# Mutating a nanobody against an Acidobacteriota glycosyl transferase domain protein

The target was a glycosyl transferase family 1 domain-containing protein from an Acidobacteriota bacterium.

Target sequence: MPSSFVSRPQVPRPRGAPFTLLWVGRMQPRKALPLALEVLAETKDLNARLLIAGEGEMRGGWENYAKRLNLGDKVEFLGQIPWNEMCRLYQSADALLFTSLRDSFGTQVLEAMGHSLPILTLDHQGVGTFVPSAAGIKVPVTSPRQTLAGLADGIRRLALFPKERRKMGQAALAYAQTQTWERRAERMSNLYAEVHAHSSSS

Starting nanobody, numbered sequentially rather than by an antibody scheme: QVQLQESGGGLVQAGGSLRLSCAASGYTTSDLFAGWYRQAPGKEREFVAAISSKDSSTYADSVKGRFTISRDNAKNTVYLQMNSLKPEDTAVYYCAAALATDIDYEYWGQGTQVTVSS

Backbone model:
């Protein structure tokens, strides 16, 4: 469930300020941070950076991989971020990059949408079904090379067309607002009332 | 700074073809990320196609296989070849561009009308 809802200002950043991607997750092989690192390596011409929040068994190996890709200051491993600081991190980012290869739901995805972040993700049965098409860019999972190119094009589109990006962020926020506990509880209450009515009439 | 001028719009029968051109001026490098958007009457502006400075291209699902984006760096021009046109393609087509190093600065043309009759 999103913990807060934040609209974003519609003003350009100062010239020279980078586009900030956010990756959030446990550092397990399935989460596939290396794909995000490779996408950043493919887009070095773009004034962009990647902030990485989370910990896990793969951190050391993935830091070494980032060094091999010569990503330098474009990548920052932040470690575990306390919940109260995560809200500021979502607000400081321009988009969420979600690279998990197999996940049906990502809490970080819903929280990012609650902060008006558009989602760049893979288009598979899990998260691809969850994220509305209006709220981001969903890249087909095909060959590794084609998938990487699709993610790279997605980053460029999000970074370089701010009106479209902000519209996607507004759609993300609107979707997140339909996912509150109050709305979920109301739907369950209506379902119970409907079931009771049908049982009584039979 | 960067100025964009579209041309090539017009009236065409369904199944026909058009080629849109977008000439960029006030900037001469090949670092331009360019794209086409369209807006039909009563609808919101939607993404059509984009091409990166490295000639990687992407398309909206509704036009994939029918439209091709390309660029000629010597002429500072981006093209949209539109084949197998449908009445649903009727819209004002806008060229958009940005520099990869200059985040949040996008440029737009004035638009060119494409009308596809049934």
């Amino acid at each position: 469930m999103p913990s807060s809802f934040v609209s974003r200002p519609q003003v350009p950043r100062p010239r020279g300020a980078p586009f900030t991607l956010l990756w959030v997750g446990r550092m397990q092989p399935r989460k596939a941070l290396p794909l995000a690192l490779e996408v950043l390596a493919e887009t070095k011409d773009l004034n962009a950076r990647l902030l990485i929040a989370g910990e896990g068994e793969m951190r050391g190996g993935w830091e070494n991989y980032a060094k091999r890709l010569n990503l330098g200051d474009k990548v920052e491993f932040l470690g575990q971020i306390p919940w109260n600081e995560m809200c500021r991190l979502y607000q400081s980012a321009d988009a969420l990059l979600f690279t998990s290869l197999r996940d049906s739901f990502g809490t970080q995805v819903l929280e990012a949408m609650g902060h008006s972040l558009p989602i760049l993700t893979l288009d598979h049965q899990g998260v691809g079904t969850f994220v509305p098409s209006a709220a981001g860019i969903k890249v087909p999972v095909t060959s590794p090379r084609q998938t990487l190119a699709g993610l790279a094009d997605g980053i460029r589109r999000l970074a370089l067309f701010p009106k479209e990006r902000r519209k996607m962020g507004q759609a993300a926020l609107a979707y997140a607002q339909t996912q509150t506990w109050e709305r979920r509880a109301e739907r369950m209450s209506n379902l119970y009332a409907e079931v009771h009515a049908h049982s009584s009439s039979s | 700074q960067v100025q964009l001028q579209e041309s090539g719009g017009g009236l065409v029968q369904a199944g026909g073809s058009l080629r849109l051109s977008c000439a960029a001026s006030g900037y001469t490098t090949s670092d331009l990320f360019a794209g086409w958007y369209r807006q039909a009457p009563g609808k919101e502006r939607e993404f059509v196609a984009a091409i990166s400075s490295k000639d990687s291209s992407t398309y909206a699902d509704s036009v994939k296989g029918r439209f091709t984006i390309s660029r000629d760096n010597a002429k500072n021009t981006v093209y949209l070849q539109m084949n197998s046109l449908k009445p649903e393609d009727t819209a004002v087509y806008y060229c958009a561009a940005a520099l990869a190093t200059d985040i949040d600065y996008e440029y737009w043309g004035q638009g060119t009308q494409v009308t596809v009759s049934s």

All structures and binding outcomes described here were predicted by computer, and none was measured.

## Trial 1: Glu106→Gly

After Glu106→Gly in CDR3, the binder was predicted to bind far more loosely than the starting design, which served as the reference. The glutamate had rested against target Phe161, Pro162 and Lys163 and hydrogen-bonded to the backbone of Lys163. With glycine, the binder could not be placed reliably. Removing the side chain probably cost those contacts and also loosened the loop, and Glu106 was kept.

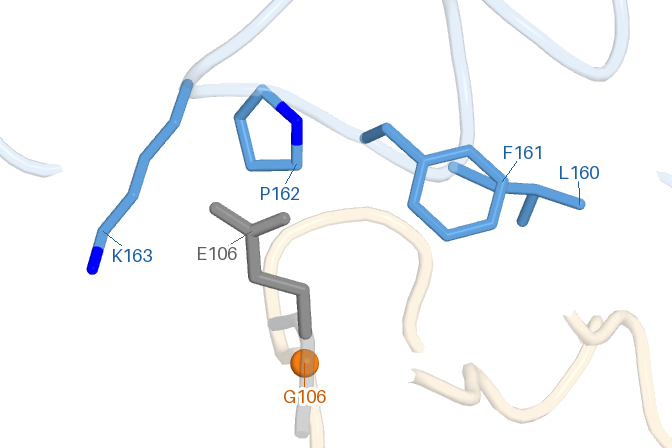
Glu106→Gly, with the old side chain in gray, the new residue in orange, and target Leu160, Phe161, Pro162 and Lys163 in blue. Throughout, dashed lines are the polar contacts of just the one model drawn; only those that persist from model to model count as bonds in the text.

## Trial 2: Leu99→Pro

The computation for Leu99→Pro in CDR3 gave tighter binding, and this variant became the reference. Leucine and proline both only grazed target Leu160, so the contacts did not explain the gain. A smaller residue may simply have suited this part of the loop.

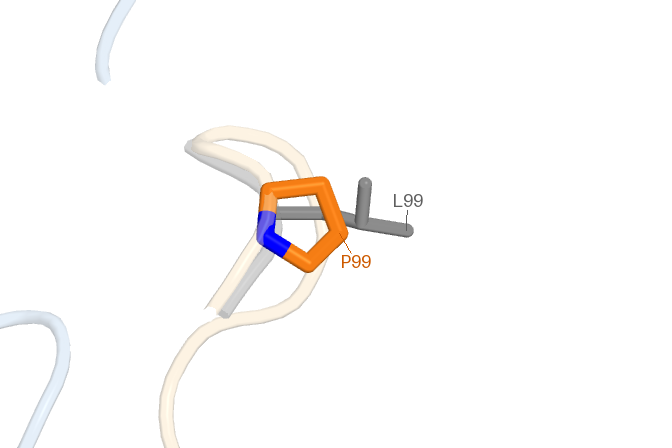
Leu99→Pro in the binder, with no target residue near enough to be drawn.

## Trial 3: Thr58→Val

With Thr58→Val in CDR2, the complex was expected to form much less readily, and threonine stayed. Both residues lay against target Asp153, but valine put a methyl group in place of a hydroxyl, plausibly a poorer neighbor for a carboxylate. Nearby, binder Ser53 gained a hydrogen bond to target Asp45, while binder Lys54 lost one to the backbone of target Glu42, suggesting that CDR2 had shifted.

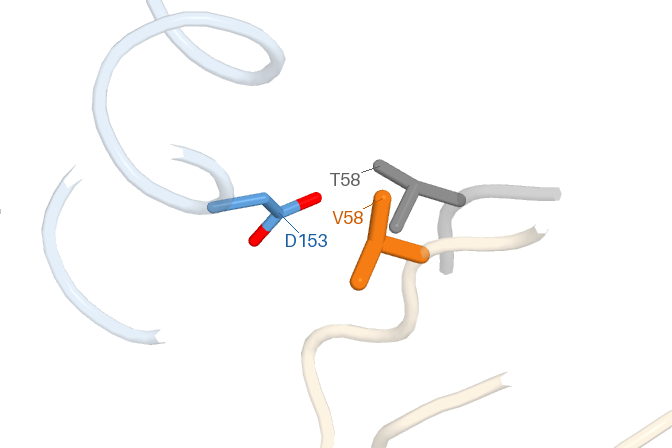
Thr58→Val beside target Asp153.

## Trial 4: Ala98→Asn

Placed in the reference, Ala98→Asn in CDR3 seemed inconsequential for predicted binding. Asparagine preserved alanine's contact with target Leu160 and added a hydrogen bond to its backbone. However, binder Ala100 lost its packing against target Leu46, as did binder Asp104 against target Pro162. The gain and the losses may have cancelled, and the mutation was not carried forward.

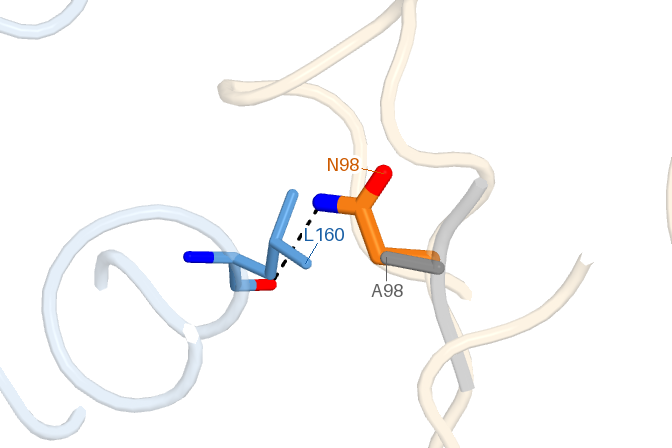
Ala98→Asn beside target Leu160.

## Trial 5: Ser57→Gly

Predicted affinity after Ser57→Gly in CDR2 showed a steep decline from the reference, which kept its serine. Neither residue made more than glancing contact with target Asp153, so the local contacts offered little explanation. Farther away, binder Glu106 lost its hydrogen bond to the backbone of target Lys163. A more flexible CDR2 may have altered how the whole nanobody sat.

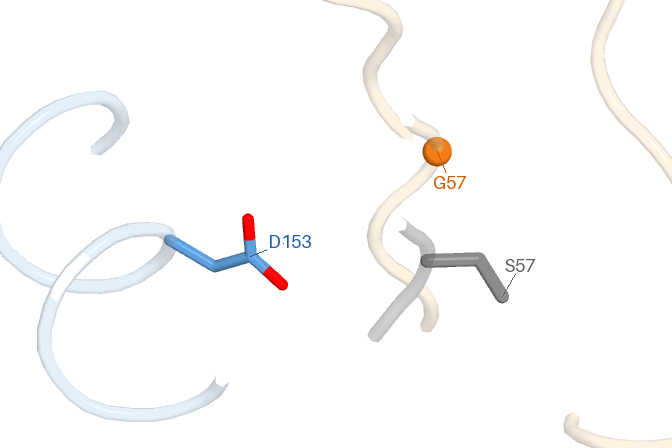
Ser57→Gly near target Asp153.

## Trial 6: Ala97→Pro

After Ala97→Pro near the start of CDR3, modelled binding was far looser, and the mutation was dropped. Alanine had only brushed target Phe161, yet the proline variant had no dependable bound arrangement. Proline restricts the backbone and lacks an amide hydrogen, so it may have distorted the base of the loop.

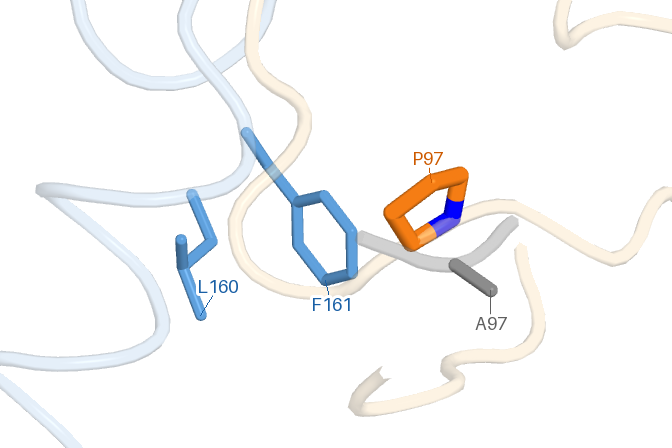
Ala97→Pro overlaid on the reference pose, with target Leu160 and Phe161.

## Trial 7: Pro99→Ala

The computation for Pro99→Ala gave essentially unaltered binding, so proline remained. Alanine made the same marginal contact with target Leu160, and binder Ile103 picked up packing against target Asn47. Because alanine did about as well as proline, the earlier gain probably owed more to removing leucine than to any stiffening by the proline ring.

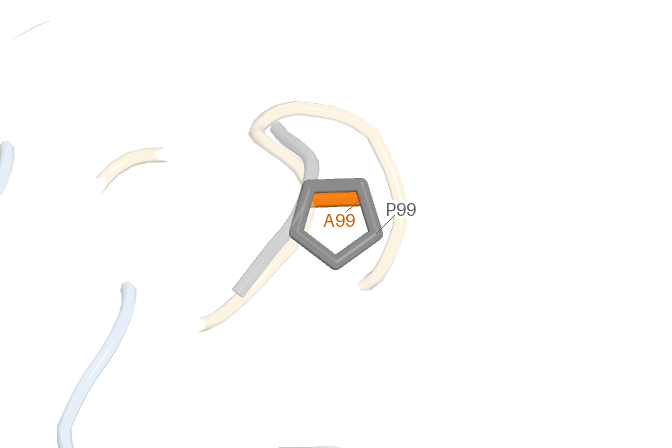
Pro99→Ala in the binder, with no target residue within drawing distance.

## Trial 8: Tyr105→Asp

With Tyr105→Asp in CDR3, the complex was predicted to form far less readily, and the reference stood. Tyrosine had only skimmed target Pro12 and Arg13, so lost packing was an unlikely reason why the variant could not be positioned with confidence. Aspartate added a negative charge among binder Asp102, Asp104 and Glu106, and repulsion within that stretch may have disturbed the loop.

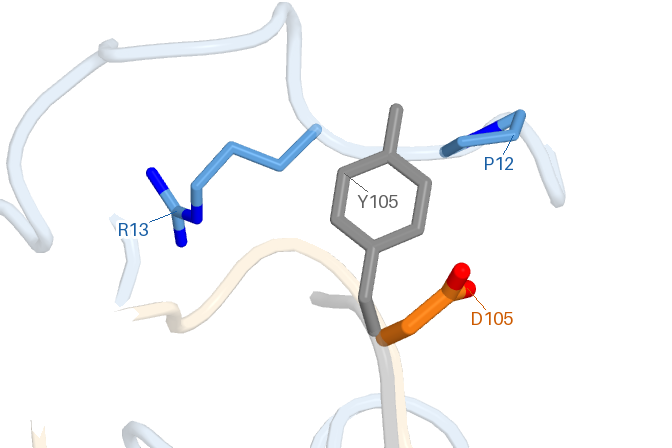
Tyr105→Asp near target Pro12 and Arg13.

## Trial 9: Asp104→Trp

Introduced into the reference, Asp104→Trp in CDR3 appeared highly unfavorable to predicted binding and was discarded. The aspartate had formed salt bridges with target Arg13 and Arg165 and packed against Arg13 and Pro162. No reliable complex emerged with tryptophan, which removed the charge and was probably too bulky for the space between the arginines.

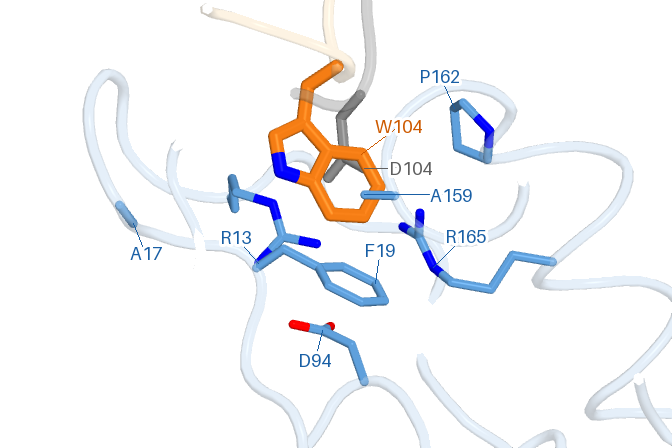
Asp104→Trp overlaid on the reference pose, among target residues including Arg13, Phe19, Pro162 and Arg165.

## Trial 10: Asp104→Asn

Computed affinity with Asp104→Asn fell far below that of the reference, so aspartate was retained. Asparagine is almost the same size but cannot form salt bridges with target Arg13 and Arg165, and the binding mode again became uncertain. Taken together, the two substitutions pointed to the negative charge as what this position needed.

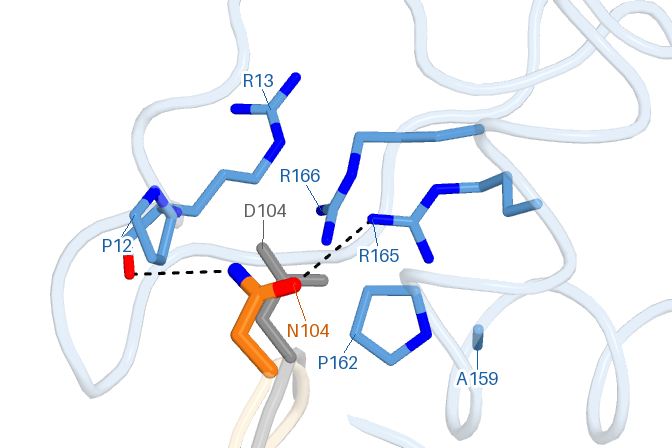
Asp104→Asn among target residues including Arg13, Pro162, Arg165 and Arg166.

## Trial 11: Ile103→Phe

After Ile103→Phe in CDR3, the binder was expected to hold the target much more loosely, and isoleucine stayed. It had nestled against target Arg13, Phe19 and Ala159, whereas the phenylalanine variant gave no trustworthy placement. Both side chains are hydrophobic, so the likelier problem was fitting a larger, flat ring into this site.

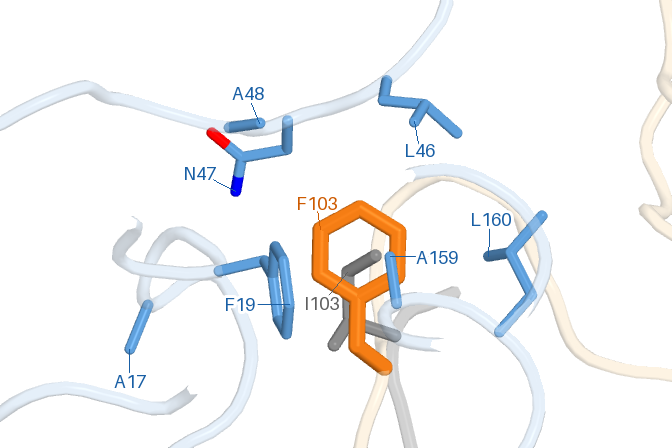
Ile103→Phe among target residues including Phe19, Leu46, Asn47 and Ala159.

## Trial 12: Ser52→Tyr

For Ser52→Tyr in CDR2, the computation gave much weaker binding, and the mutation was set aside. Serine had sat at the edge of contact with target Asp153 and Arg156. With tyrosine, the binder's position could not be established, perhaps because the ring needed more room than the target helix left.

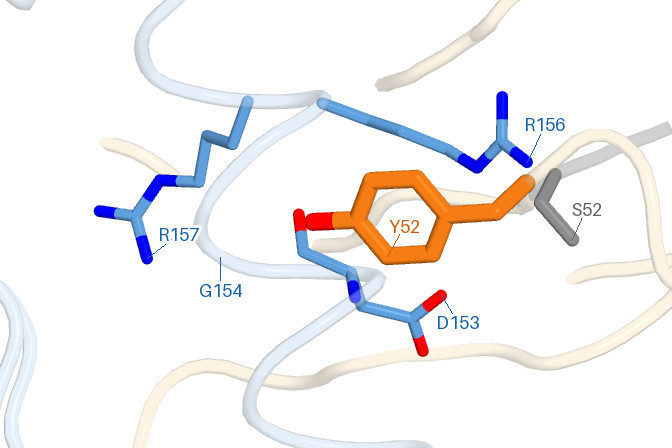
Ser52→Tyr overlaid on the reference pose, with target Asp153, Gly154, Arg156 and Arg157.

## Trial 13: Tyr105→Ser

With Tyr105→Ser, the complex was predicted to form more readily, and serine joined Pro99 in the new reference. In place of tyrosine's faint contacts with target Pro12 and Arg13, Ser105 made a main-chain hydrogen bond to the backbone of target Leu160.

The change spread across the interface. Binder Phe33 gained packing against target Asp153, and binder Thr101 against target Asp45. Binder Ala100 traded its contact with target Leu46 for a backbone hydrogen bond to target Arg156. Binder Lys54 lost its hydrogen bond to the backbone of target Glu42, but also escaped the like charge of Arg156. A small, neutral residue at position 105 probably let CDR3 settle against the target in a way that neither tyrosine nor aspartate allowed.

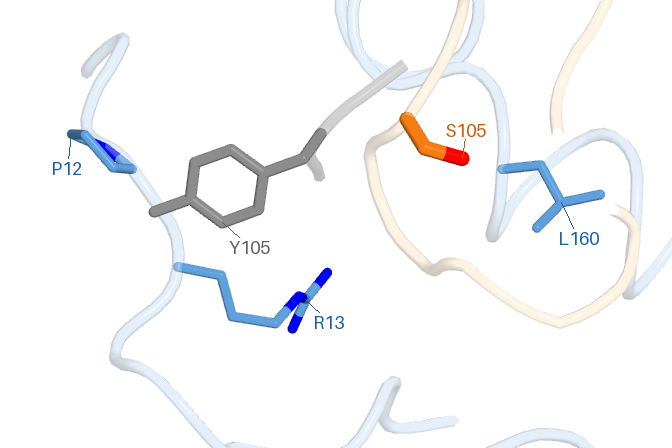
Tyr105→Ser with target Pro12, Arg13 and Leu160.

## Trial 14: Ile103→Val

In this reference, Ile103→Val seemed strongly unfavorable to modelled binding and was not kept. Isoleucine had by then reached target Arg13, Phe19, Leu46, Asn47 and Ala159, while valine, one carbon shorter, held only Phe19 and Ala159. Alongside the phenylalanine result, this suggested a site with little tolerance for either a smaller or a larger side chain.

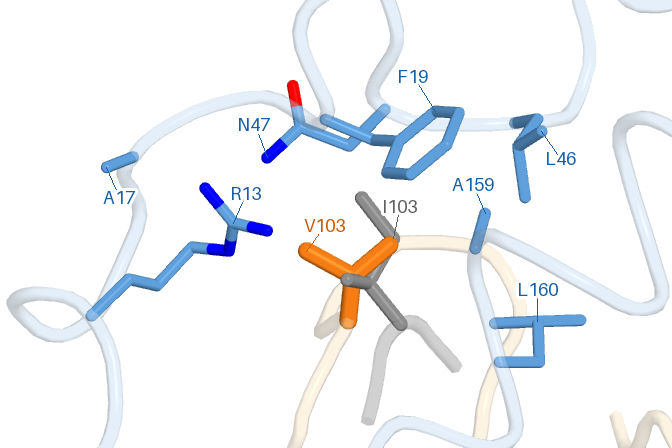
Ile103→Val among target residues including Arg13, Phe19, Leu46, Asn47 and Ala159.

## Trial 15: Asp102→Glu

Predicted affinity with Asp102→Glu in CDR3 improved over the reference, and the mutation was adopted. Aspartate had lightly touched target Leu160, and glutamate made similarly slight contact with Leu160 and Leu46. Next door, binder Ile103 gained packing against target Pro18. Since the charge was unchanged, the longer side chain may have helped indirectly, by adjusting how its neighbor was seated.

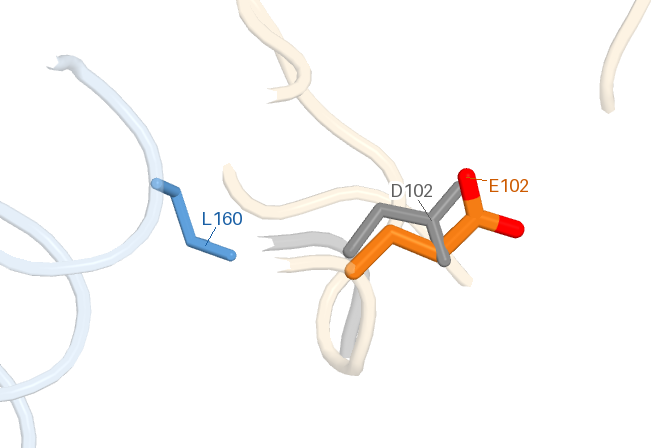
Asp102→Glu near target Leu160.

## The design with Leu99→Pro, Asp102→Glu and Tyr105→Ser

The best design overall carried these three CDR3 mutations. It was predicted to bind far better than the starting nanobody, and its interface was modelled with confidence.

Final sequence: QVQLQESGGGLVQAGGSLRLSCAASGYTTSDLFAGWYRQAPGKEREFVAAISSKDSSTYADSVKGRFTISRDNAKNTVYLQMNSLKPEDTAVYYCAAAPATEIDSEYWGQGTQVTVSS

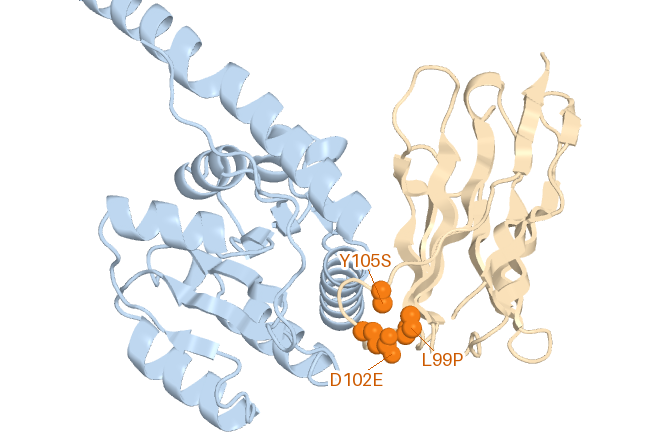
The whole final complex, with the target in pale blue, the binder in pale orange, and binder Pro99, Glu102 and Ser105 as orange spheres.

## What the predictions favored for this target

CDR3 carried the core of the modelled interface. The predictions favored isoleucine at binder position 103, fitted among target Arg13, Pro18, Phe19, Leu46 and Asn47. They favored a negatively charged aspartate at 104, paired with target Arg13 and Arg165, and glutamate at 106, lying along target Phe161 to Lys163. The main chain of binder residues 104 to 106 also hydrogen-bonded to the backbone of target Ala159 and Leu160.

Around this core, binder Phe33 covered the target surface from Asp153 to Phe161, and binder Ser56 hydrogen-bonded to Asp153. In the binder's framework, Phe47 met target Arg157, Tyr37 met target Glu164, and Glu44 and Arg45 met target Lys167. These positions were never mutated, so their preferences remained untested.

The predicted gains all came from CDR3 positions that had scarcely contacted the target when they were mutated. Proline or alanine was preferred at 99, glutamate at 102 and a small, neutral serine at 105. The predictions argued against resizing Ile103, neutralizing Asp104, stripping the side chain from Glu106, or placing aspartate at 105 or proline at 97. In CDR2, they favored keeping the small polar Ser52, Ser57 and Thr58, and avoiding a bulky ring at 52, glycine at 57 and a nonpolar valine at 58.